Interviewer: This site asks a binder to cover exposed hydrophobic side chains on a largely helical surface while accommodating the charged groups among them. It belongs to a GTD-binding domain-containing protein from Desulfonatronum.

The target sequence is: MNHQEQENAESRSESEAIAALEVEIQEFAAQKQACAARVKELMFSEDTAAGIVHAKEIFMLQQDKLRLQVEMDCRRNKINRIRKFGLANELQNSPPQPDHP

The starting minibinder, of 92 residues, is: GGGIKVLRLEIEFKDEFGNKISIYAALEYDPKKGKIEELMILAYSENMPDFKIYIPEDFEKEFKEAIEKNNFPKEVKEKLEKILEEFKKFIQ

The predicted pose of the binder on its target:
């Protein structure tokens, strides 16, 4: 395998890995937006004078929004490491992704 | 009539190191009973765990103890203490 073909294959593979991570980020962002929209619906439907509140469900959705932000941040950090240190280094030294509570 | 009172606070800031910190706080208070029905606080940063409080009868004591137990950074403690003061004003 010549030098130029190997460099092109590595650059293409890095580009594909980054693109896949960007797709995951967009999917998480869409889920986060759906949570935010549901929170607005729940708040709009509240009637505190009648004792109709959705505080627990809203709190669970706020937890989901933050969990989704963690997932997005993890992927952004991985993209940054790939761009700075290359894909091969990331596959060897990638830190474990955090679990959610 | 007087129903349930609800206060919600959502705070986003950067600490001195540039870390984004998000705090969501919600208080549900029943003025007829003089009782906090729910108090929920969630704080997030990459370097900080989730933080929740349920509230017994002495919420100020429990709130302050929870802040100290979790060993939060100074900036987070300051925001949580301001939230406590807002909650105290809201239920008076």
């Amino acid at each position: 395998m010549n030098h130029q073909e190997q460099e092109n294959a590595e650059s293409r593979s890095e580009s594909e890995a980054i693109a896949a991570l960007e797709v995951e980020i967009q999917e998480f962002a869409a889920q986060k937006q759906a949570c935010a929209a549901r929170v607005k619906e729940l708040m709009f439907s509240e009637d505190t004078a009648a004792g109709i509140v959705h505080a627990k469900e809203i709190f669970m959705l706020q937890q989901d929004k933050l969990r989704l932000q963690v997932e997005m941040d993890c992927r952004r950090n991985k993209i940054n490491r790939i761009r700075k240190f290359g894909l091969a280094n990331e596959l060897q030294n990638s830190p474990p992704q955090p679990d959610h509570p | 009539g007087g129903g349930i009172k609800v206060l919600r606070l959502e705070i986003e800031f950067k600490d001195e190191f540039g870390n984004k910190i998000s705090i969501y706080a919600a208080l549900e208070y029943d003025p007829k009973k003089g009782k906090i029905e729910e108090l929920m606080i969630l704080a997030y940063s990459e370097n900080m765990p989730d933080f929740k409080i349920y509230i017994p009868e002495d919420f100020e004591k429990e709130f302050k103890e929870a802040i100290e137990k979790n060993n939060f950074p100074k900036e987070v403690k300051e925001k949580l203490e301001k939230i406590l003061e807002e909650f105290k004003k809201f239920i008076q």

How do they meet?

Designer: The binder lays its strands and nearby loops against the target's helices and an adjoining loop. Every structure and binding outcome here is predicted, and none is measured. Each trial is compared with the parent sequence, meaning the best design so far.

Interviewer: The first trial is R8S. Binder Arg8, on the first strand, rests against target Met43 and forms a salt bridge with target Glu46. What happens?

Designer: Computed binding goes down, and the variant cannot be placed reliably. Serine is short and neutral, so it probably gives up both the packing and the charge pair.

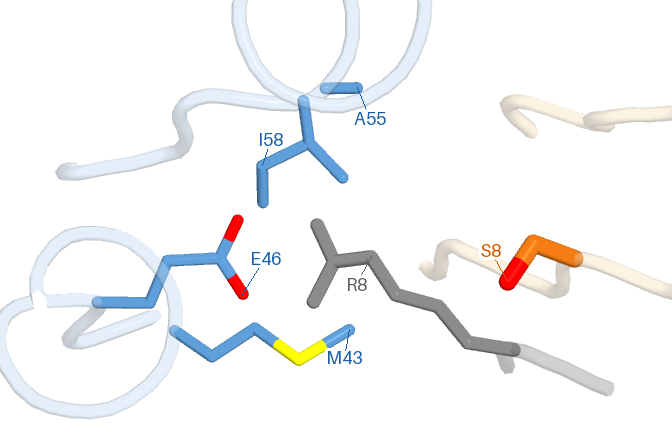
R8S is shown with the old side chain in gray, the new in orange, and target Met43, Glu46, Ala55 and Ile58 in blue. Each close-up shows one of several predicted models, with close polar atoms joined by dashes; the text follows the consensus of the predictions, so the two can differ.

Interviewer: What about D50P, at a binder loop residue with no consistent target contact?

Designer: It is predicted to be tolerated, and the parent sequence stays. Binder Pro50 meets target Leu66, and binder Lys52 gains a hydrogen bond to target Gln63, without a clear benefit.

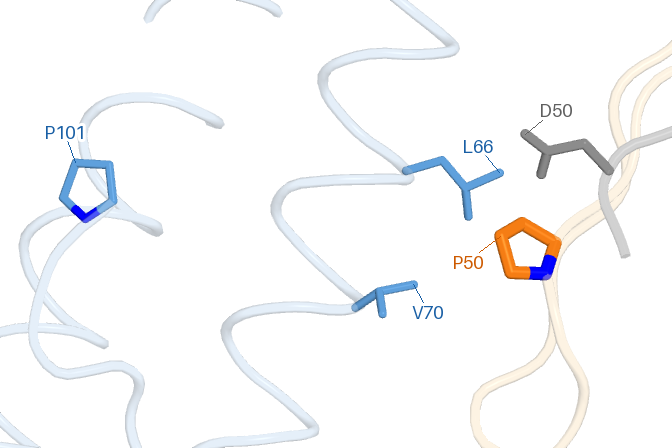
D50P is shown with target Leu66, Val70 and Pro101.

Interviewer: I41V shortens a residue on the binder's third strand that only grazes target Phe59.

Designer: Computed binding is essentially unchanged, so isoleucine stays. Valine grazes the same ring, suggesting that the missing methyl group matters little. Binder Glu28 also picks up target Ala55.

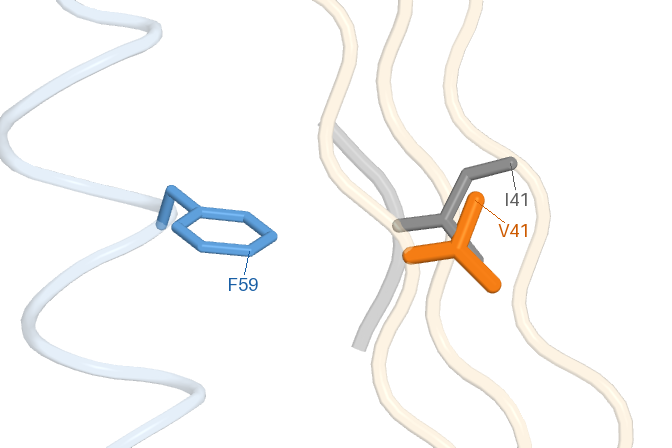
I41V appears beside target Phe59.

Interviewer: And G1A, where the binder's first residue brushes target Ala49?

Designer: The variant is level by the score and is not kept. Alanine finds no lasting contact, as might be expected at a mobile chain end.

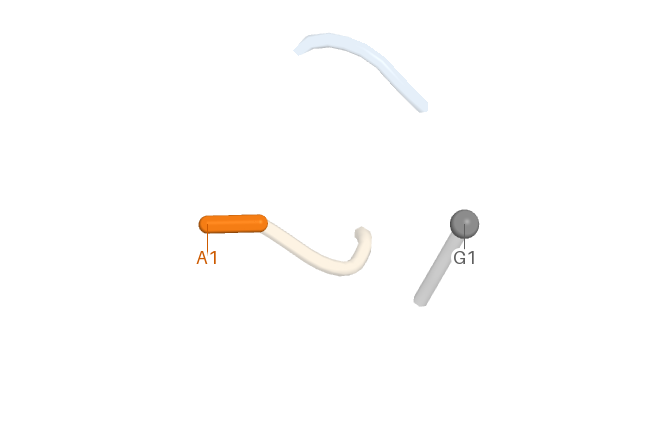
G1A is shown with the old binder laid onto the new pose and no target residue near enough to draw.

Interviewer: L42K changes the third strand, where binder Leu42 sits among target Phe59, Gln62, Gln63 and Leu66.

Designer: That is predicted to be damaging. No dependable pose emerges, but a likely cost is burying a charge against a largely nonpolar patch with no acidic partner.

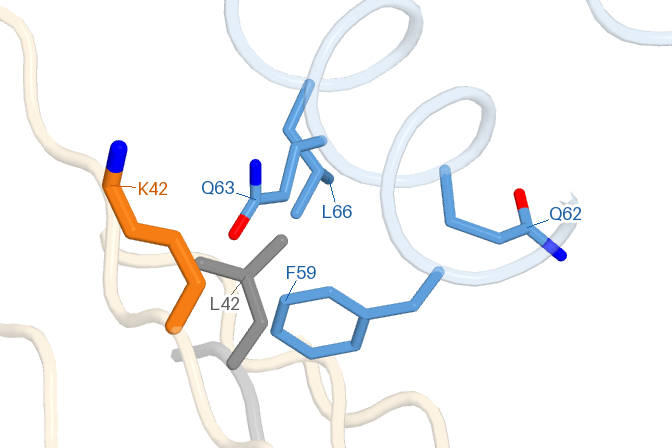
L42K is shown among target Phe59, Gln62, Gln63 and Leu66.

Interviewer: R8V returns to the binder arginine that touches target Met43 and Glu46. How does valine fare?

Designer: It is inferior by the score, with an uncertain placement. Valine generally suits strands, but presumably that cannot replace arginine's reach and charge.

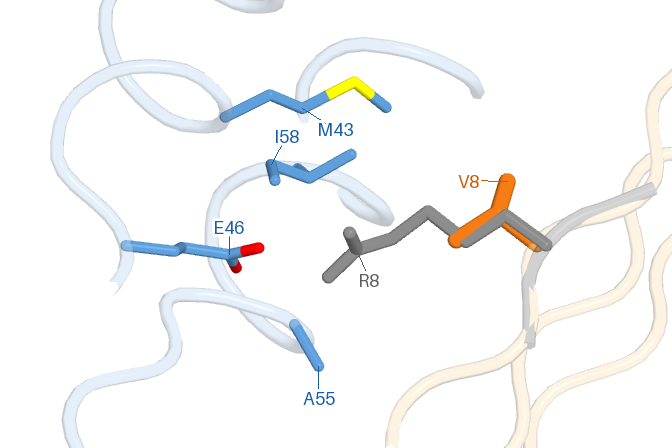
R8V is laid onto the parent's pose beside target Met43, Glu46, Ala55 and Ile58.

Interviewer: R8Y offers those same target partners an aromatic ring and a hydroxyl.

Designer: This variant is predicted to bind worse, and its pose is unresolved. Bulk alone appears to be no substitute for a flexible, positive side chain.

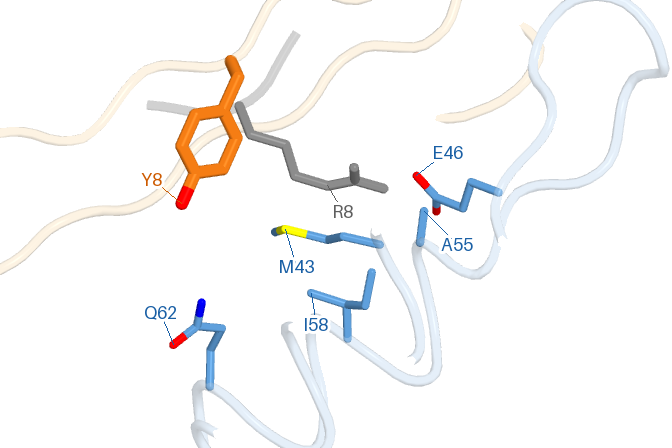
R8Y is overlaid on the parent's pose near target Met43, Glu46, Ala55, Ile58 and Gln62.

Interviewer: What of R8A, which leaves a methyl group where arginine reaches target Met43 and Glu46?

Designer: Computed binding drops, again without a trustworthy pose. Serine, valine, tyrosine and alanine all lack the positive charge, which points to the salt bridge as the shared loss.

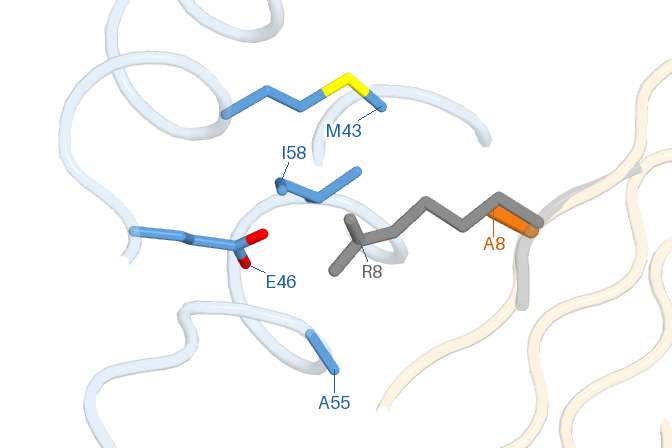
R8A is placed on the parent's pose with target Met43, Glu46, Ala55 and Ile58.

Interviewer: V6F enlarges binder Val6, which lies on the first strand against target Val53.

Designer: The mutation is predicted to be damaging. The new contacts cannot be read with confidence, though the ring may be too large to fit beside the target loop.

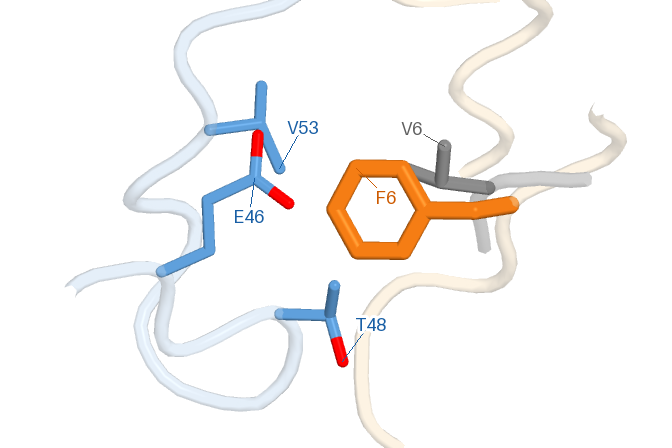
V6F is superimposed on the parent's pose near target Glu46, Thr48 and Val53.

Interviewer: On the second strand, binder Tyr24 lies against target Phe59 and Gln62. What does Y24S do?

Designer: Computed binding goes down, and the docking is uncertain. Serine keeps a hydroxyl but loses the ring, whose broad face probably helps cover target Phe59.

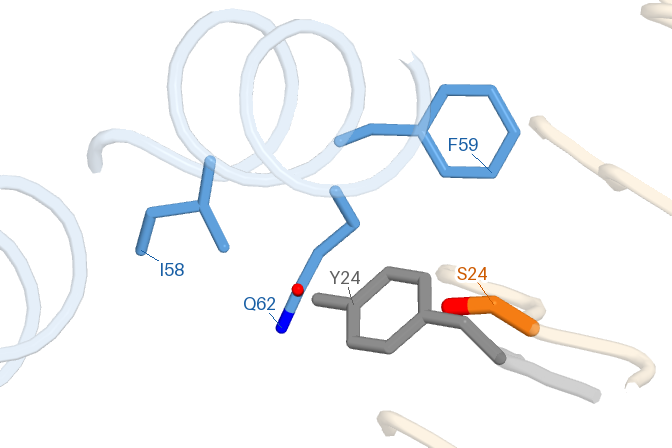
Y24S is shown with target Ile58, Phe59 and Gln62.

Interviewer: Consider I4M+E38M+E46T. Binder Ile4, in a loop, touches target Val53 and shares a backbone hydrogen bond with target Thr48. Binder Glu38, on the third strand, forms a salt bridge with target Lys56. The binder's own Glu46, in a loop, hydrogen-bonds to target Asn77 near the like charge of target Asp73.

Designer: The combination is predicted to be tolerated, although its pose is unreliable, and it is not carried forward. Relief of a repulsion might offset a lost salt bridge, but the effects cannot be separated.

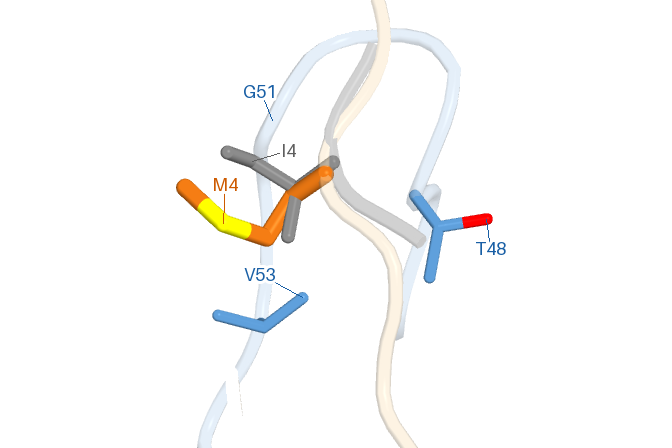
I4M is shown near target Thr48, Gly51 and Val53.

Interviewer: G3E adds a side chain in the binder's opening loop, where Gly3 skims target Thr48 and Ala49.

Designer: Computed binding goes up, and G3E enters the parent sequence. Binder Glu3 rests on target Ala49, while binder Gly2 gains a backbone hydrogen bond with target Gly51. No new salt bridge appears, so the benefit may come from packing and from steadying a flexible run of glycines.

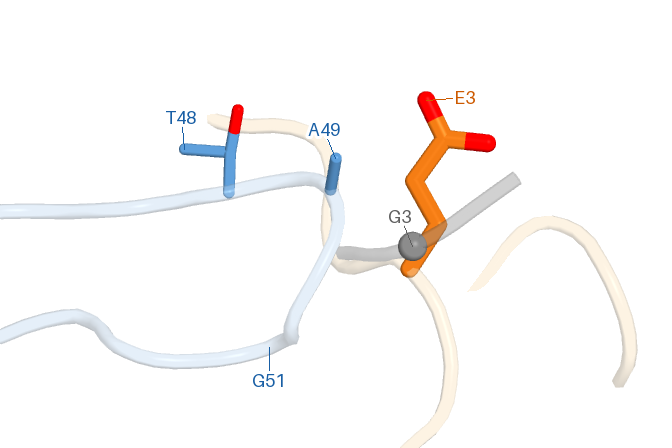
G3E appears alongside target Thr48, Ala49 and Gly51.

Interviewer: K20R exchanges one positive residue for another on the second strand. Binder Lys20 has no regular partner on the target.

Designer: The variant is predicted to bind far better and becomes the parent sequence. Binder Arg20 lies against target Gln69 and Asp73 and forms a salt bridge with the aspartate, despite the positive target Arg76 nearby. Binder Tyr44 also gains contact with target Arg67, and binder Glu46 with target Cys74. Arginine's longer reach and flat guanidinium group probably engage the carboxylate in a way lysine does not.

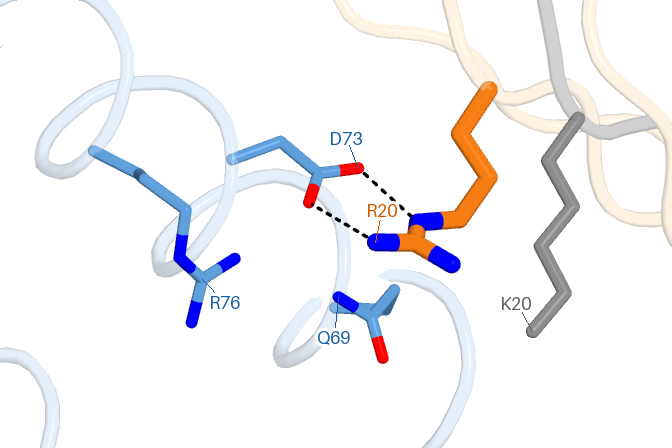
K20R is shown with target Gln69, Asp73 and Arg76.

Interviewer: How does R8Y fare in this parent sequence, where binder Arg8 still meets target Met43 and Glu46?

Designer: It is far inferior by the score. Tyrosine touches target Met43, Glu46, Ala55 and Ile58, with hydrogen bonds to that glutamate and the alanine's backbone. Yet the salt bridge is gone, and binder Arg20, Leu42 and Tyr44 lose packing against target Asp73, Gln62 and Arg67, respectively. Fitting the ring may shift the wider interface, so a richer set of local contacts can mislead.

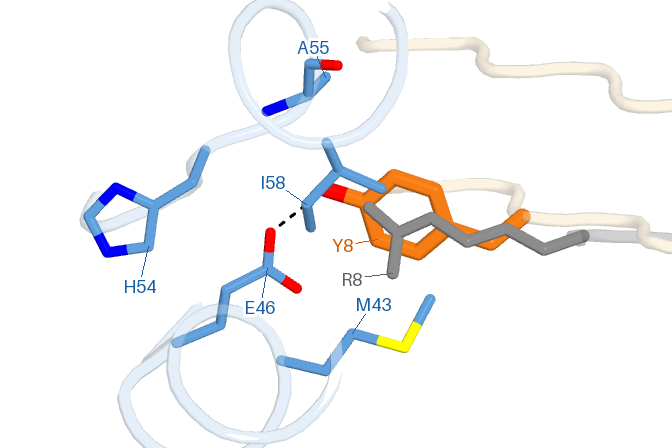
R8Y is shown among target Met43, Glu46, His54, Ala55 and Ile58.

Interviewer: Take I4K+Y24A+Y44K. Binder Ile4 now touches target Gly51 and bonds to the backbone of target Thr48. Binder Tyr24 covers target Phe59 and Gln62, and binder Tyr44, on the third strand, spans target Gln63, Leu66, Arg67 and Val70.

Designer: Together they lower computed binding. Binder Lys4 keeps the backbone bond and touches target Gly51 and Val53, but binder Ala24 hardly reaches the target, and binder Lys44 retains only target Leu66 and Arg67. Lost aromatic coverage is a plausible cause, consistent with Y24S, though no single mutation can be blamed.

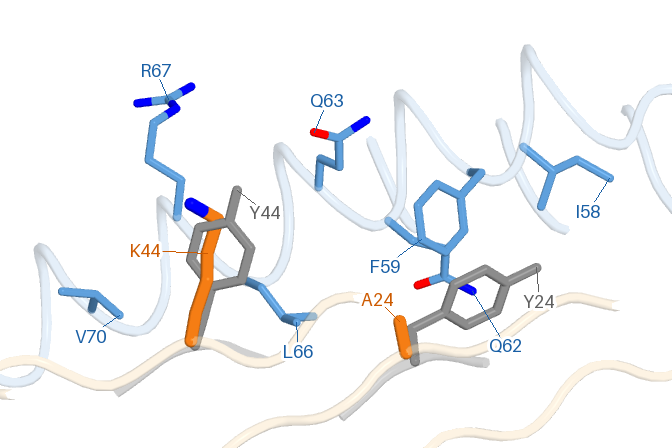
Y44K and Y24A are shown with target residues including Phe59, Gln62, Leu66, Arg67 and Val70.

Interviewer: What about L42A, at the binder leucine surrounded by target Phe59, Gln62, Gln63 and Leu66?

Designer: It is predicted to bind worse. Alanine keeps only target Phe59 and Gln63. Among other shifts, binder Glu10 loses a salt bridge with target Lys65, and binder Tyr44 leaves target Val70. Taken with L42K, this suggests that the position needs both size and nonpolar character.

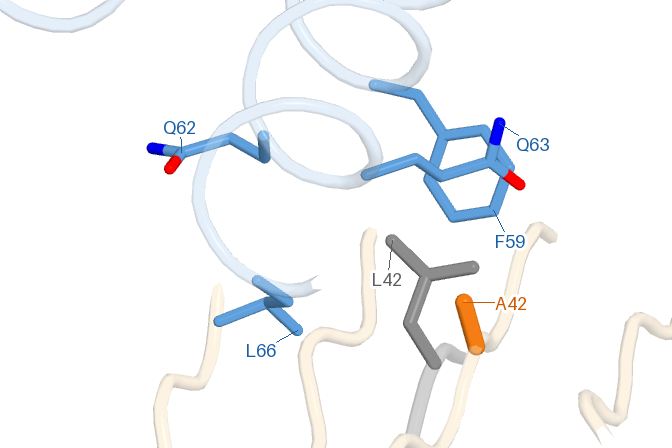
L42A appears with target Phe59, Gln62, Gln63 and Leu66.

Interviewer: N71K alters a binder loop residue that makes no persistent contact with the target.

Designer: Computed binding falls, so asparagine stays. Lysine makes no steady contact either, and the interface does not explain the result.

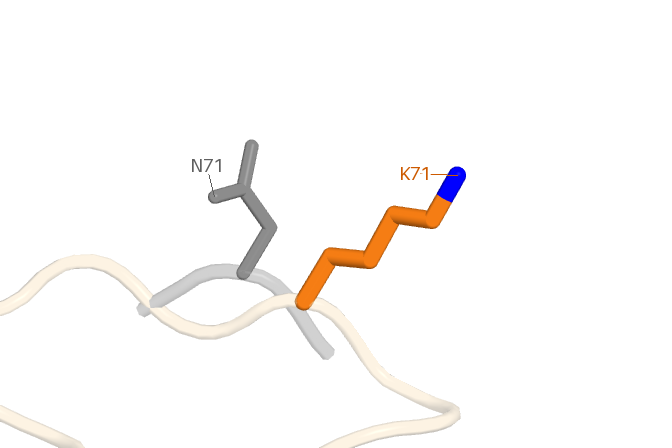
N71K is shown with no target residue close enough to draw.

Interviewer: In S22L+E46P+D50P, binder Ser22 on the second strand touches target Leu66. Binder Glu46 touches target Cys74 and hydrogen-bonds to target Asn77, while binder Asp50 has no stable partner. What follows?

Designer: The combination is superior by the score and is kept. Binder Leu22 reaches target Leu66 and Gln69, binder Pro46 rests on target Val70, and binder Pro50 has no lasting contact. Added nonpolar packing, a stiffer loop and less negative charge near target Asp73 could all contribute. D50P alone is neutral in the starting design, but that does not settle the credit here.

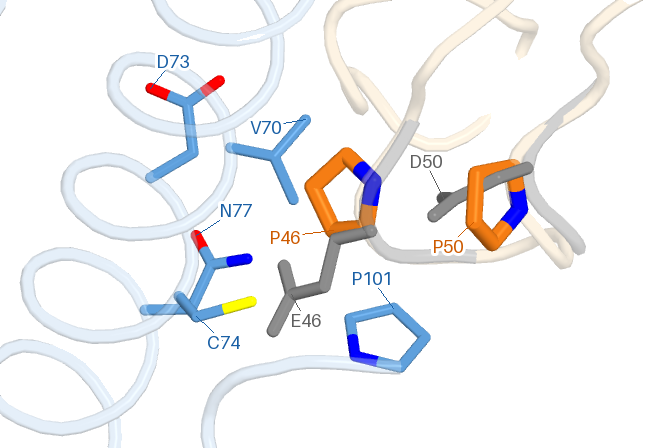
E46P and D50P are shown with target Val70, Asp73, Cys74, Asn77 and Pro101.

Interviewer: Which design comes out best overall?

Designer: The one carrying G3E+K20R+S22L+E46P+D50P. It is predicted to bind far better than the start, with a confidently modelled interface.

Its sequence is: GGEIKVLRLEIEFKDEFGNRILIYAALEYDPKKGKIEELMILAYSPNMPPFKIYIPEDFEKEFKEAIEKNNFPKEVKEKLEKILEEFKKFIQ

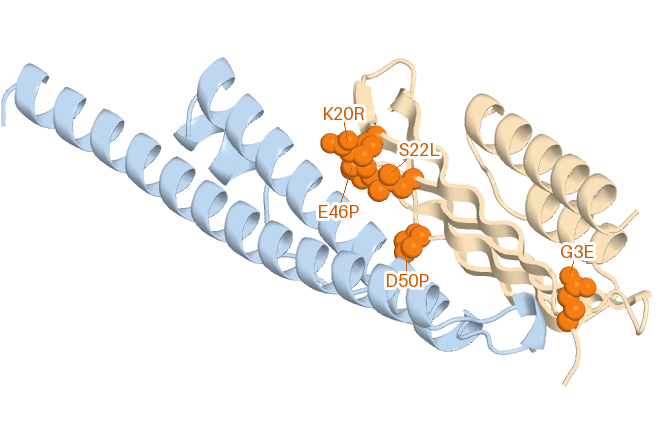
The final complex shows the target in pale blue and the binder in pale orange, with side chains that differ from the start as orange spheres.

Interviewer: What does this target want from a binder?

Designer: The predictions favor a hydrophobic middle, with binder Tyr24, Leu42 and Tyr44 covering the stripe of target Phe59, Leu66 and Val70. On either side they favor arginines, binder Arg8 for target Glu46 and binder Arg20 for target Asp73. The binder's opening loop does well with backbone hydrogen bonds to target Thr48 and Gly51 and a glutamate resting on target Ala49. Binder Leu22, Pro46 and Pro50 are supported only as a group, and the case for binder Tyr44 also rests on a combined trial.

In the binder, the predictions argue against an uncharged residue at position 8, a bulky ring at position 6, shrinking Tyr24, and shortening or charging Leu42. They favor substantial nonpolar or aromatic side chains over the central patch, flanked by positive ones long enough to reach the target's acids.